# Designing a minibinder against RuvA

The target is the Holliday junction branch migration complex subunit RuvA, from Gammaproteobacteria.

Target sequence: MIGRLQGVLAEKQPSWVILDVQGVGYEVDLPLSVFAGLPALNEPLTLWIHQVIREDANLLYGFARLEDRQLFRELIKVSGIGPKVALAILSSLESRQLLTVIQEGDLQSLTRVPGIGKKTAERLLVDLKDRLKSWQPQQMAKLELPMDAQQPKTDHRAEAEAALIALGYKPTEASRALSGIDPEGKDTQALIKAALQSVSR

Starting binder sequence: SLGMRILRILRLLNITLYVLEIPDDIDEDYLYRLARRIYRRLLRIYGIDPDSEEAKLYFEFFFEMYIHGRREAARERRQQ

Structure prediction before any mutation:
């Protein structure tokens, strides 16, 4: 059972890497958030591994932190969530964000994740909330640390404006549409939705 | 960290595509071109070269995950 690999980053391709460990090249699938933090080619890298062995497959999934791999293992126990969907969850939400979503019962944030419908999101919230209760406080504390440096506060209006311009609206049209919306309590998604409704007349 | 900047843009792309309420039966080649067009515009807005090889690789990974997820969600809805 492969639990951890330490080697040299030999190849980077979308969704996977080759990690050269003493002349053996291991192909490892990663969440996009882990991929974004990888060093340059030919640099040292350590990954925590979840191995899936089936009759027709031997797959390695890699994580920067042990606690992220443990969270991945809990995700794949949920009915309707396999390794590929669990990678999508961890690519869409950092572990800290996922913990907040679970604690608050935020169904809508989960349904935004590709591959997560309402039924699967409901199962995830119930199952994972119960399982995380048995985790030690040290494990929970490590998951609440960001994978990157302390993030500045998200500017939801700026993000919503960028999204509208990317959809093809002129900057003046995007700004005008957003100016007519009360921003209080609205995240980026809510602002884009409200703005699109206002421009559709 | 360029990679982290790109990741934030991809998360915004995902939110944008979600808000559009794209039908389950859409032509996936059309959806790829639409998603790519929006992504490239977001890159320009945030000062990242849309022809960057790194940015292109991130999009391909995102879109594979995204389209797989759409197929799974559509399958789930058909089964109630």
């Amino acid at each position: 059972m492969i639990g951890r690999l330490q080697g040299v980053l030999a190849e980077k391709q979308p969704s996977w890497v080759i990690l050269d460990v003493q002349g053996v090249g291991y192909e490892v699938d990663l969440p996009l958030s882990v991929f974004a933090g990888l060093p340059a080619l030919n640099e040292p890298l350590t990954l925590w591994i979840h191995q899936v062995i089936r009759e027709d497959a031997n797959l390695l999934y890699g994580f920067a932190r042990l606690e992220d791999r443990q969270l991945f293992r809990e995700l794949i126990k949920v009915s309707g969530i396999g390794p590929k969907v669990a990678l999508a969850i961890l690519s869409s939400l950092e572990s800290r964000q996922l913990l907040t979503v679970i604690q608050e019962g935020d169904l809508q944030s989960l349904t935004r994740v590709p591959g997560i419908g309402k039924k699967t999101a409901e199962r995830l919230l119930v199952d994972l909330k119960d399982r995380l209760k048995s985790w030690q406080p040290q494990q929970m504390a490590k998951l609440e640390l960001p994978m990157d440096a302390q993030q500045p506060k998200t500017d939801h209006r700026a993000e919503a404006e960028a999204a509208l311009i990317a959809l093809g609206y002129k900057p003046t049209e995007a700004s005008r549409a957003l100016s007519g919306i009360d921003p209080e309590g609205k995240d980026t998604q809510a602002l884009i939705k409200a703005a699109l409704q206002s421009v559709s007349r | 960290s360029l990679g982290m900047r790109i990741l934030r843009i991809l998360r915004l792309l995902n939110i944008t595509l979600y808000v559009l309420e794209i039908p389950d039966d859409i032509d996936e080649d059309y959806l790829y071109r639409l998603a790519r067009r929006i992504y490239r515009r977001l890159l320009r807005i945030y000062g990242i070269d849309p022809d960057s090889e790194e940015a292109k690789l991130y999009f391909e990974f995102f879109f594979e995950m995204y389209i797989h997820g759409r197929r799974e969600a559509a399958r789930e809805r058909r089964q109630q």

All structures and binding outcomes here are computer predictions, based on a model's assessment of the interface rather than on measurement.

## The face formed by binder helices 1 and 2

The first design makes the replacement L20F in binder helix 1, and predicted binding is about the same. Leu20 rests against the target's Leu167, and the larger Phe20 keeps that contact while reaching target Leu196. Either hydrophobic side chain seems to suit this nonpolar patch. The parent sequence, meaning the best design so far, keeps Leu20, since only improvements are carried forward.

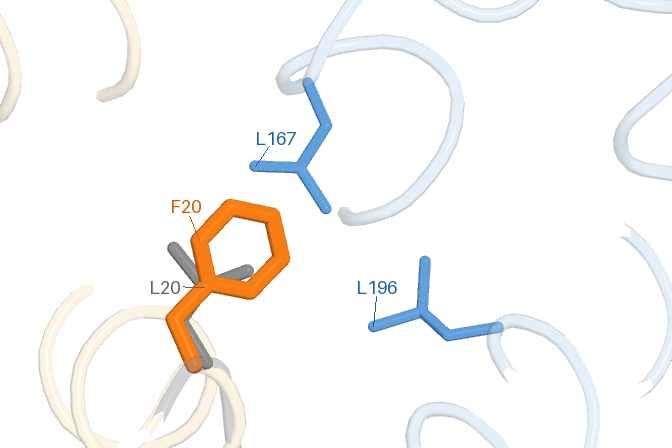
L20F beside target Leu167 and Leu196, with the old side chain in gray, the new one in orange and target residues in blue. In every panel, a dashed line is a polar contact in that particular model; the description keeps to bonds found in a majority of the models.

Y18F, also in helix 1, is computed to be neutral. Both rings lie against the target's Arg112 and Gln189. Phenylalanine is tyrosine without the hydroxyl, so the ring probably supplies whatever this position contributes. The parent sequence is unchanged.

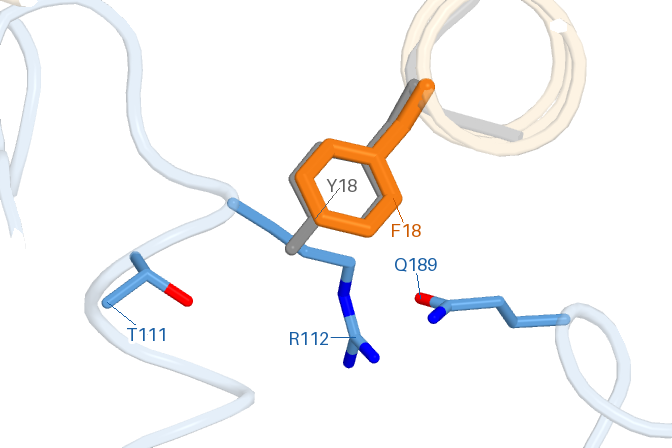
Y18F with target Thr111, Arg112 and Gln189.

With R41G in helix 2, the modelled interface holds level. The binder's Arg41 lies against target Ala166 and hydrogen bonds to its backbone, whereas glycine only grazes that residue. An exposed hydrogen bond competes with water, which may explain why losing this one costs so little. Arg41 stays.

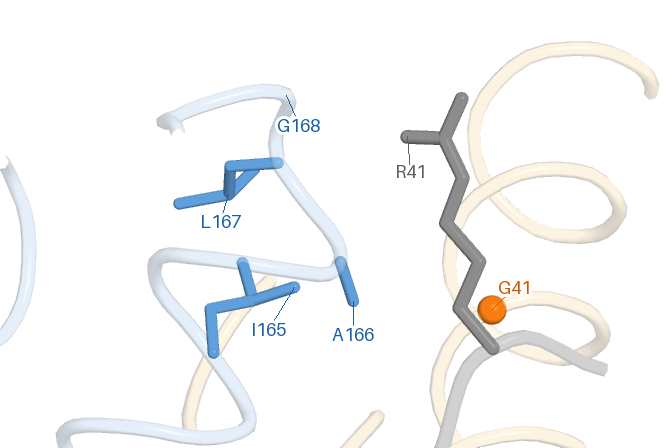
R41G near target Ile165, Ala166, Leu167 and Gly168.

The helix 1 replacement R8L makes no appreciable difference to predicted binding and is not kept. Neither arginine nor leucine has a lasting contact with the target here, so even this sharp change from charged to hydrophobic appears to have little to act on.

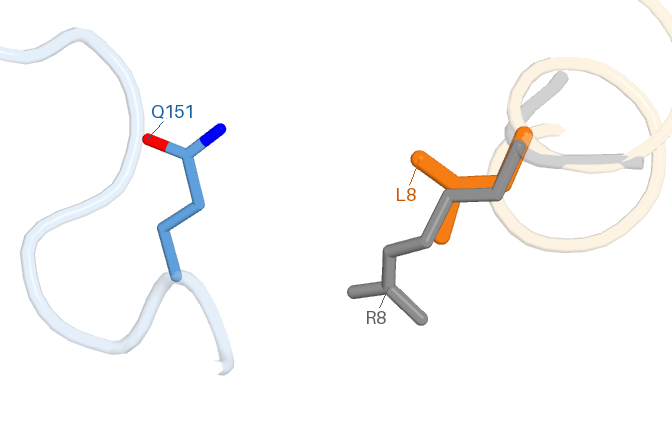
R8L with target Gln151.

## Binder helix 3 and the loops

A design carrying E76D in helix 3 is expected to bind about as well as the parent sequence. The binder's Glu76 forms a hydrogen bond with target Thr120 and a salt bridge with target Arg123. Aspartate, equally charged but one methylene shorter, loses both and sits against target Lys119 instead. The original polar pairings thus appear dispensable, though Glu76 is retained.

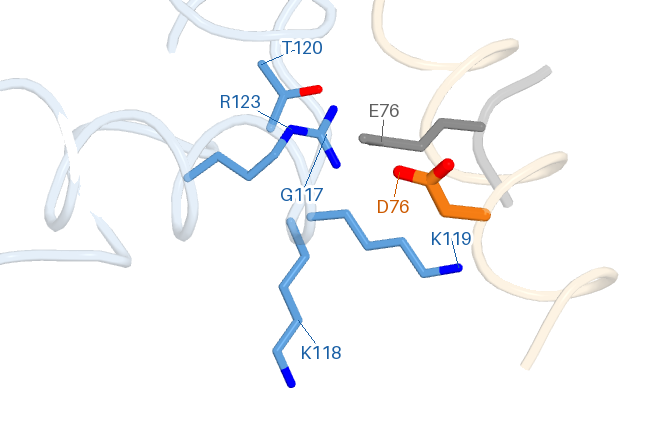
E76D alongside target Lys119, Thr120, Arg123 and their neighbors.

E64S, in the same helix, is computed to be favorable. Neither Glu64 nor Ser64 makes a persistent contact with the target, so direct contacts do not explain the gain. Removing a negative charge might alter longer-range electrostatics or the binder's own structure, but that is conjecture. Ser64 enters the parent sequence.

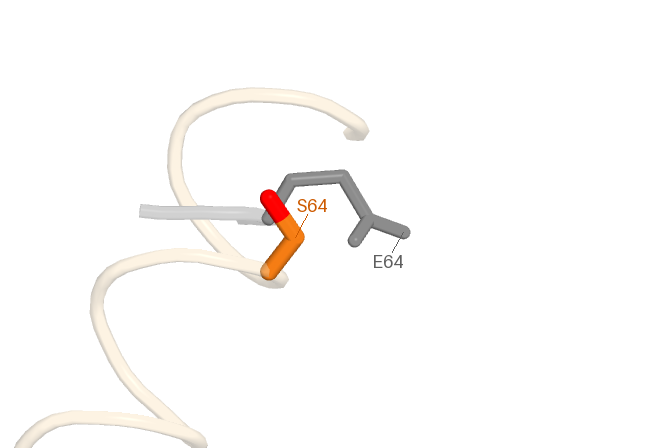
E64S on the binder, with no target residue close enough to be drawn.

The loop replacement E21Q leaves predicted affinity where it was. The binder's Glu21 only brushes target Lys193, and the uncharged glutamine has no regular partner. Although the original residues carry opposite charges, their encounter is probably too slight to matter. The parent sequence keeps Glu21.

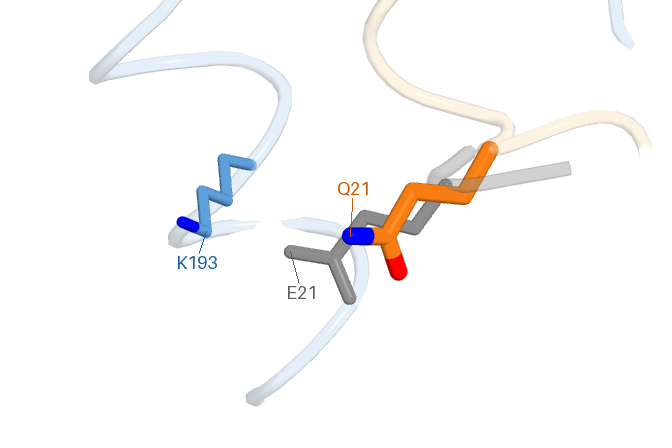
E21Q near target Lys193.

With G69S in helix 3, the modelled interface deteriorates. The binder's Gly69 skims the target loop at Pro114 and Gly115. Serine presses against Pro114 and hydrogen bonds to its backbone, and binder Tyr66 also gains contact with that proline. Elsewhere, binder Tyr18 reaches target Thr111, but binder Arg11 loses its hydrogen bond to the backbone of target Ser92. One reading is that even a small side chain here shifts how the binder sits, outweighing the new local bond. Gly69 is retained.

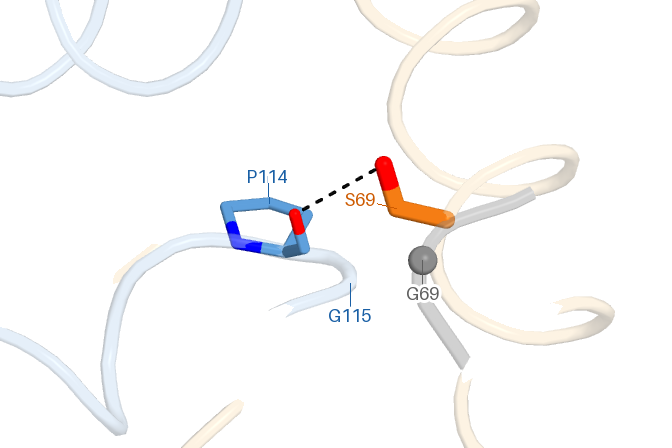
G69S facing target Pro114 and Gly115.

At the binder's C-terminus, Q80I has no clear computed effect. Gln80 makes glancing contact with target Lys119, while isoleucine settles against it more fully. Chain ends are often mobile, which could limit the value of added packing here. The replacement is set aside.

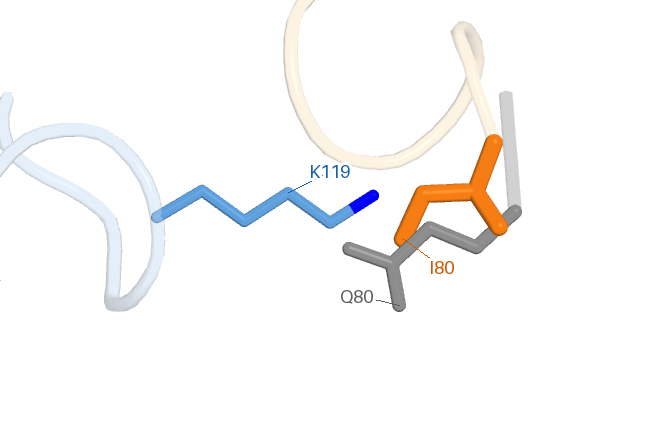
Q80I beside target Lys119.

## Side chains facing the target's helices

The design with L42F in helix 2 is predicted to bind more weakly. The binder's Leu42 fits against target Ala162 and Ala166. Phenylalanine touches these and Ala163 as well, while binder Ile38 and Ile45 also come against Ala166. Alanines present a shallow surface close to the helix backbone, and a bulky, rigid ring may fit it less comfortably despite touching more of it. Leu42 stays.

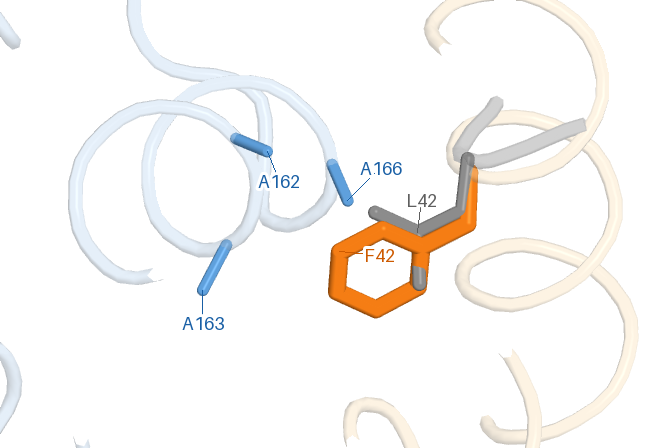
L42F against target Ala162, Ala163 and Ala166.

M4R, near the start of helix 1, is computed to be neither favorable nor unfavorable. The binder's Met4 makes a nonpolar contact with target Ala36, which arginine exchanges for a salt bridge to target Glu94. The two interactions may be of similar worth, or both may be minor. The parent sequence keeps Met4.

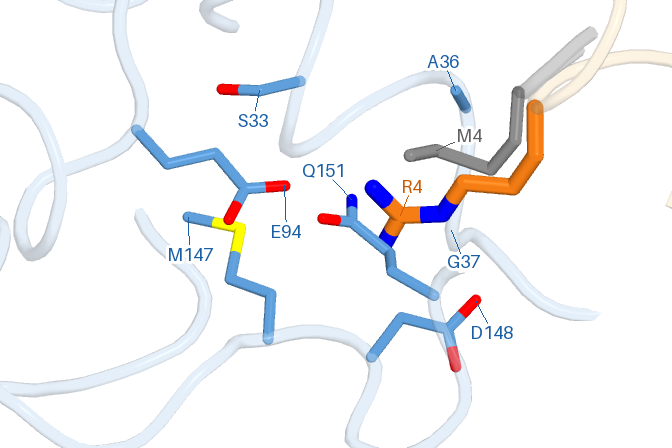
M4R among target residues including Ser33, Ala36, Glu94 and Asp148.

Predicted binding is also steady after L10M in helix 1. The binder's Leu10 scarcely reaches target Leu32, whereas the longer, flexible methionine rests on it. Hydrogen bonds appear elsewhere, from binder Tyr18 to target Thr111 and from binder Glu76 to the backbone of target Gly117. These additions bring no evident net benefit, and Leu10 remains.

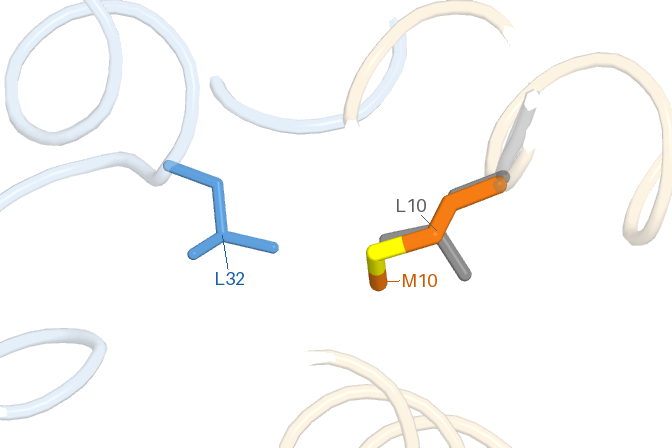
L10M next to target Leu32.

## Around the target's Arg112 and Pro114

The next design combines Y18F in helix 1 with Y66D in helix 3, and it is expected to be a stronger binder. Phe18 preserves the tyrosine's contacts with target Arg112 and Gln189. Asp66, like Tyr66 before it, only just meets target Pro114, so the contacts offer no clear explanation.

Y18F alone is neutral in the starting sequence, which hints at a role for the smaller, negatively charged residue at position 66. However, Y66D is not tested alone, and the replacements may depend on each other. Both join the parent sequence.

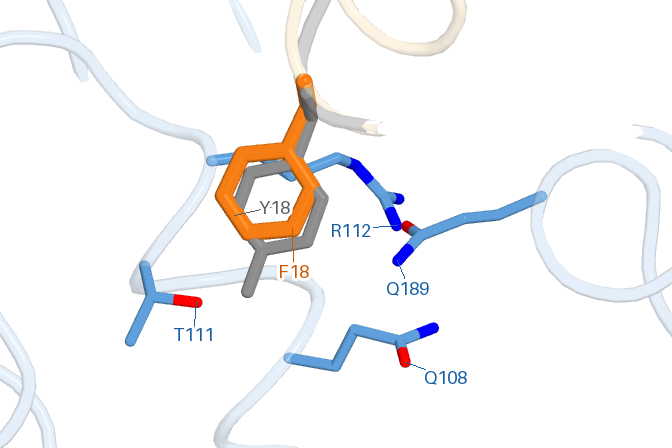
Y18F with target Gln108, Thr111, Arg112 and Gln189.

Pairing R11K in helix 1 with G69V in helix 3 is computed to be strongly unfavorable. The binder's Arg11 has no stable contact in this parent's model, while Lys11 lies against target Ser92 and hydrogen bonds to its backbone. Val69 bears on target Gly115, where glycine only skirts Pro114 and Gly115. Binder Ile15 also loses contact with target Arg112.

A branched valine may crowd the target loop, which would agree with the result for G69S. The lysine could contribute too, so the loss cannot be assigned to either replacement. Neither is carried forward.

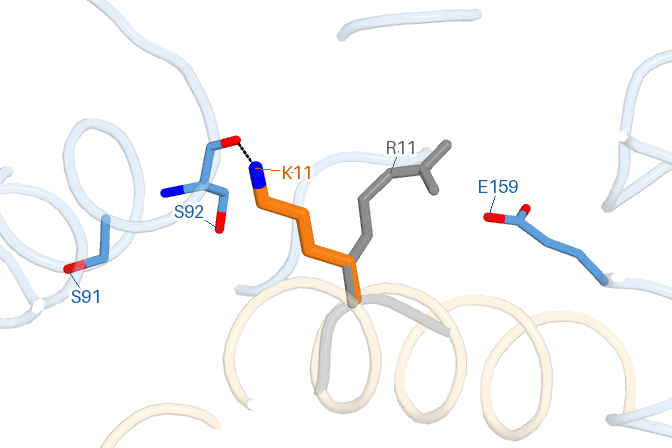
R11K with target Ser91, Ser92 and Glu159.

## The target patch around Pro14 and Ala36

The modelled interface improves with Y58M in helix 3. The binder's Tyr58 contacts target Pro14, Leu32, Phe35 and Ala36, while methionine keeps only Phe35 and Ala36. Its binder neighbor Leu57, however, gains contact with target Lys12, Gln13 and Phe35. A slimmer, more flexible side chain plausibly lets this part of the helix settle against the largely nonpolar patch. Met58 becomes part of the parent sequence.

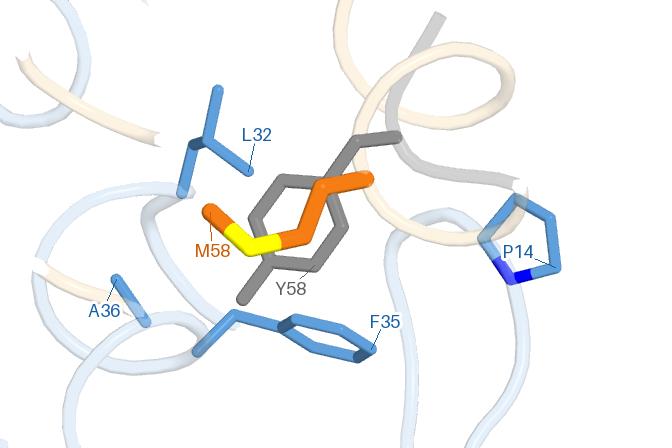
Y58M with target Pro14, Leu32, Phe35 and Ala36.

E60V, two residues along, is predicted to bind about as tightly as the new parent sequence. Glutamate and valine both lean on target Pro14, and binder Met58 picks up a contact with target Leu32. Glutamate's methylene groups may already provide what the proline ring needs, and Glu60 is kept.

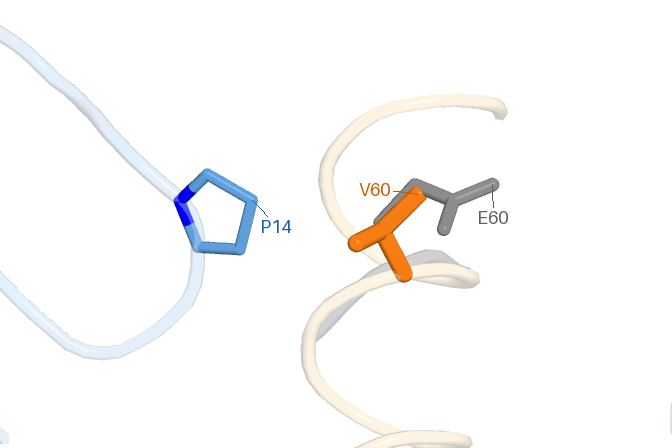
E60V beside target Pro14.

In helix 1, M4S leaves the modelled interface about as good as before. The binder's Met4 rests on target Ala36, whereas the short serine has only faint contact with target Ala36 and Asp148. Binder Leu57 also loses touch with target Gln13. Together with M4R, this suggests that position 4 contributes little. Met4 stays.

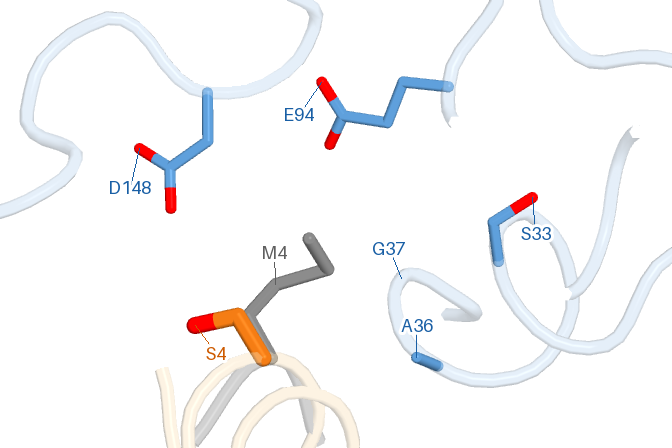
M4S near target Ser33, Ala36, Gly37, Glu94 and Asp148.

The helix 3 replacement E60Y is computed to be neutral and is not adopted. Tyrosine lies against target Pro14 as glutamate does, and binder Met58 again reaches target Leu32. Aromatic rings often pair well with proline, but acidic, branched and aromatic side chains all fare alike here, suggesting a permissive contact.

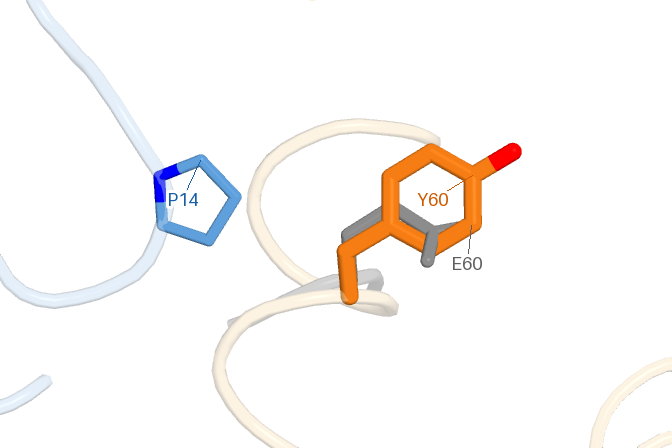
E60Y beside target Pro14.

## The whole interface

The best design overall carries E64S, Y18F, Y66D and Y58M. It is predicted to bind far more tightly than the starting sequence, and its interface is modelled with confidence.

Final binder sequence: SLGMRILRILRLLNITLFVLEIPDDIDEDYLYRLARRIYRRLLRIYGIDPDSEEAKLMFEFFFSMDIHGRREAARERRQQ

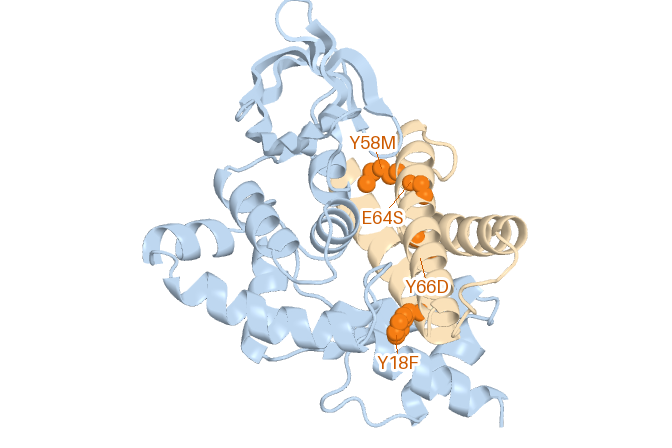
The final complex, with the target in pale blue, the binder in pale orange and side chains that differ from the start as orange spheres.

The predictions favor a largely hydrophobic face spread over all three binder helices. In helix 1, Leu7 meets target Leu32, Ser33 and Ala36, while binder Ile15, Phe18 and Val19 cover the region around target Arg112 and Gln189. Binder Arg11 hydrogen bonds to the target backbone at Ser91 and Ser92, and binder Asn14 does so at Arg112. Binder Thr16, Leu20 and Ile38 gather around target Leu167, and binder Leu42, Ile45 and Tyr46 lie over target Ala162. In helix 3, Leu57, Met58 and Phe61 cover the target patch of Pro14, Leu32 and Phe35, while binder Met65 and His68 meet target Ala88 and Lys84, respectively. Many of these positions are never varied, so their importance is inferred from modelled contacts alone.

Among the binder positions tested, the predictions favor flexible methionine over tyrosine at 58, leucine at 42 and glycine at 69. They also favor serine at 64 and aspartate at 66 together with phenylalanine at 18, for reasons the contacts leave open. Positions 4 and 60 accept varied chemistry, position 20 takes either hydrophobic residue tried, and the polar bonds of Arg41 or Glu76 can be lost at little computed cost.

The changes to avoid, on these predictions, are a bulky ring at binder position 42, opposite the target's alanines, and probably any side chain at binder position 69, opposite the target's Pro114 and Gly115. At both sites, a side chain's fit appears to matter more than the contacts it adds.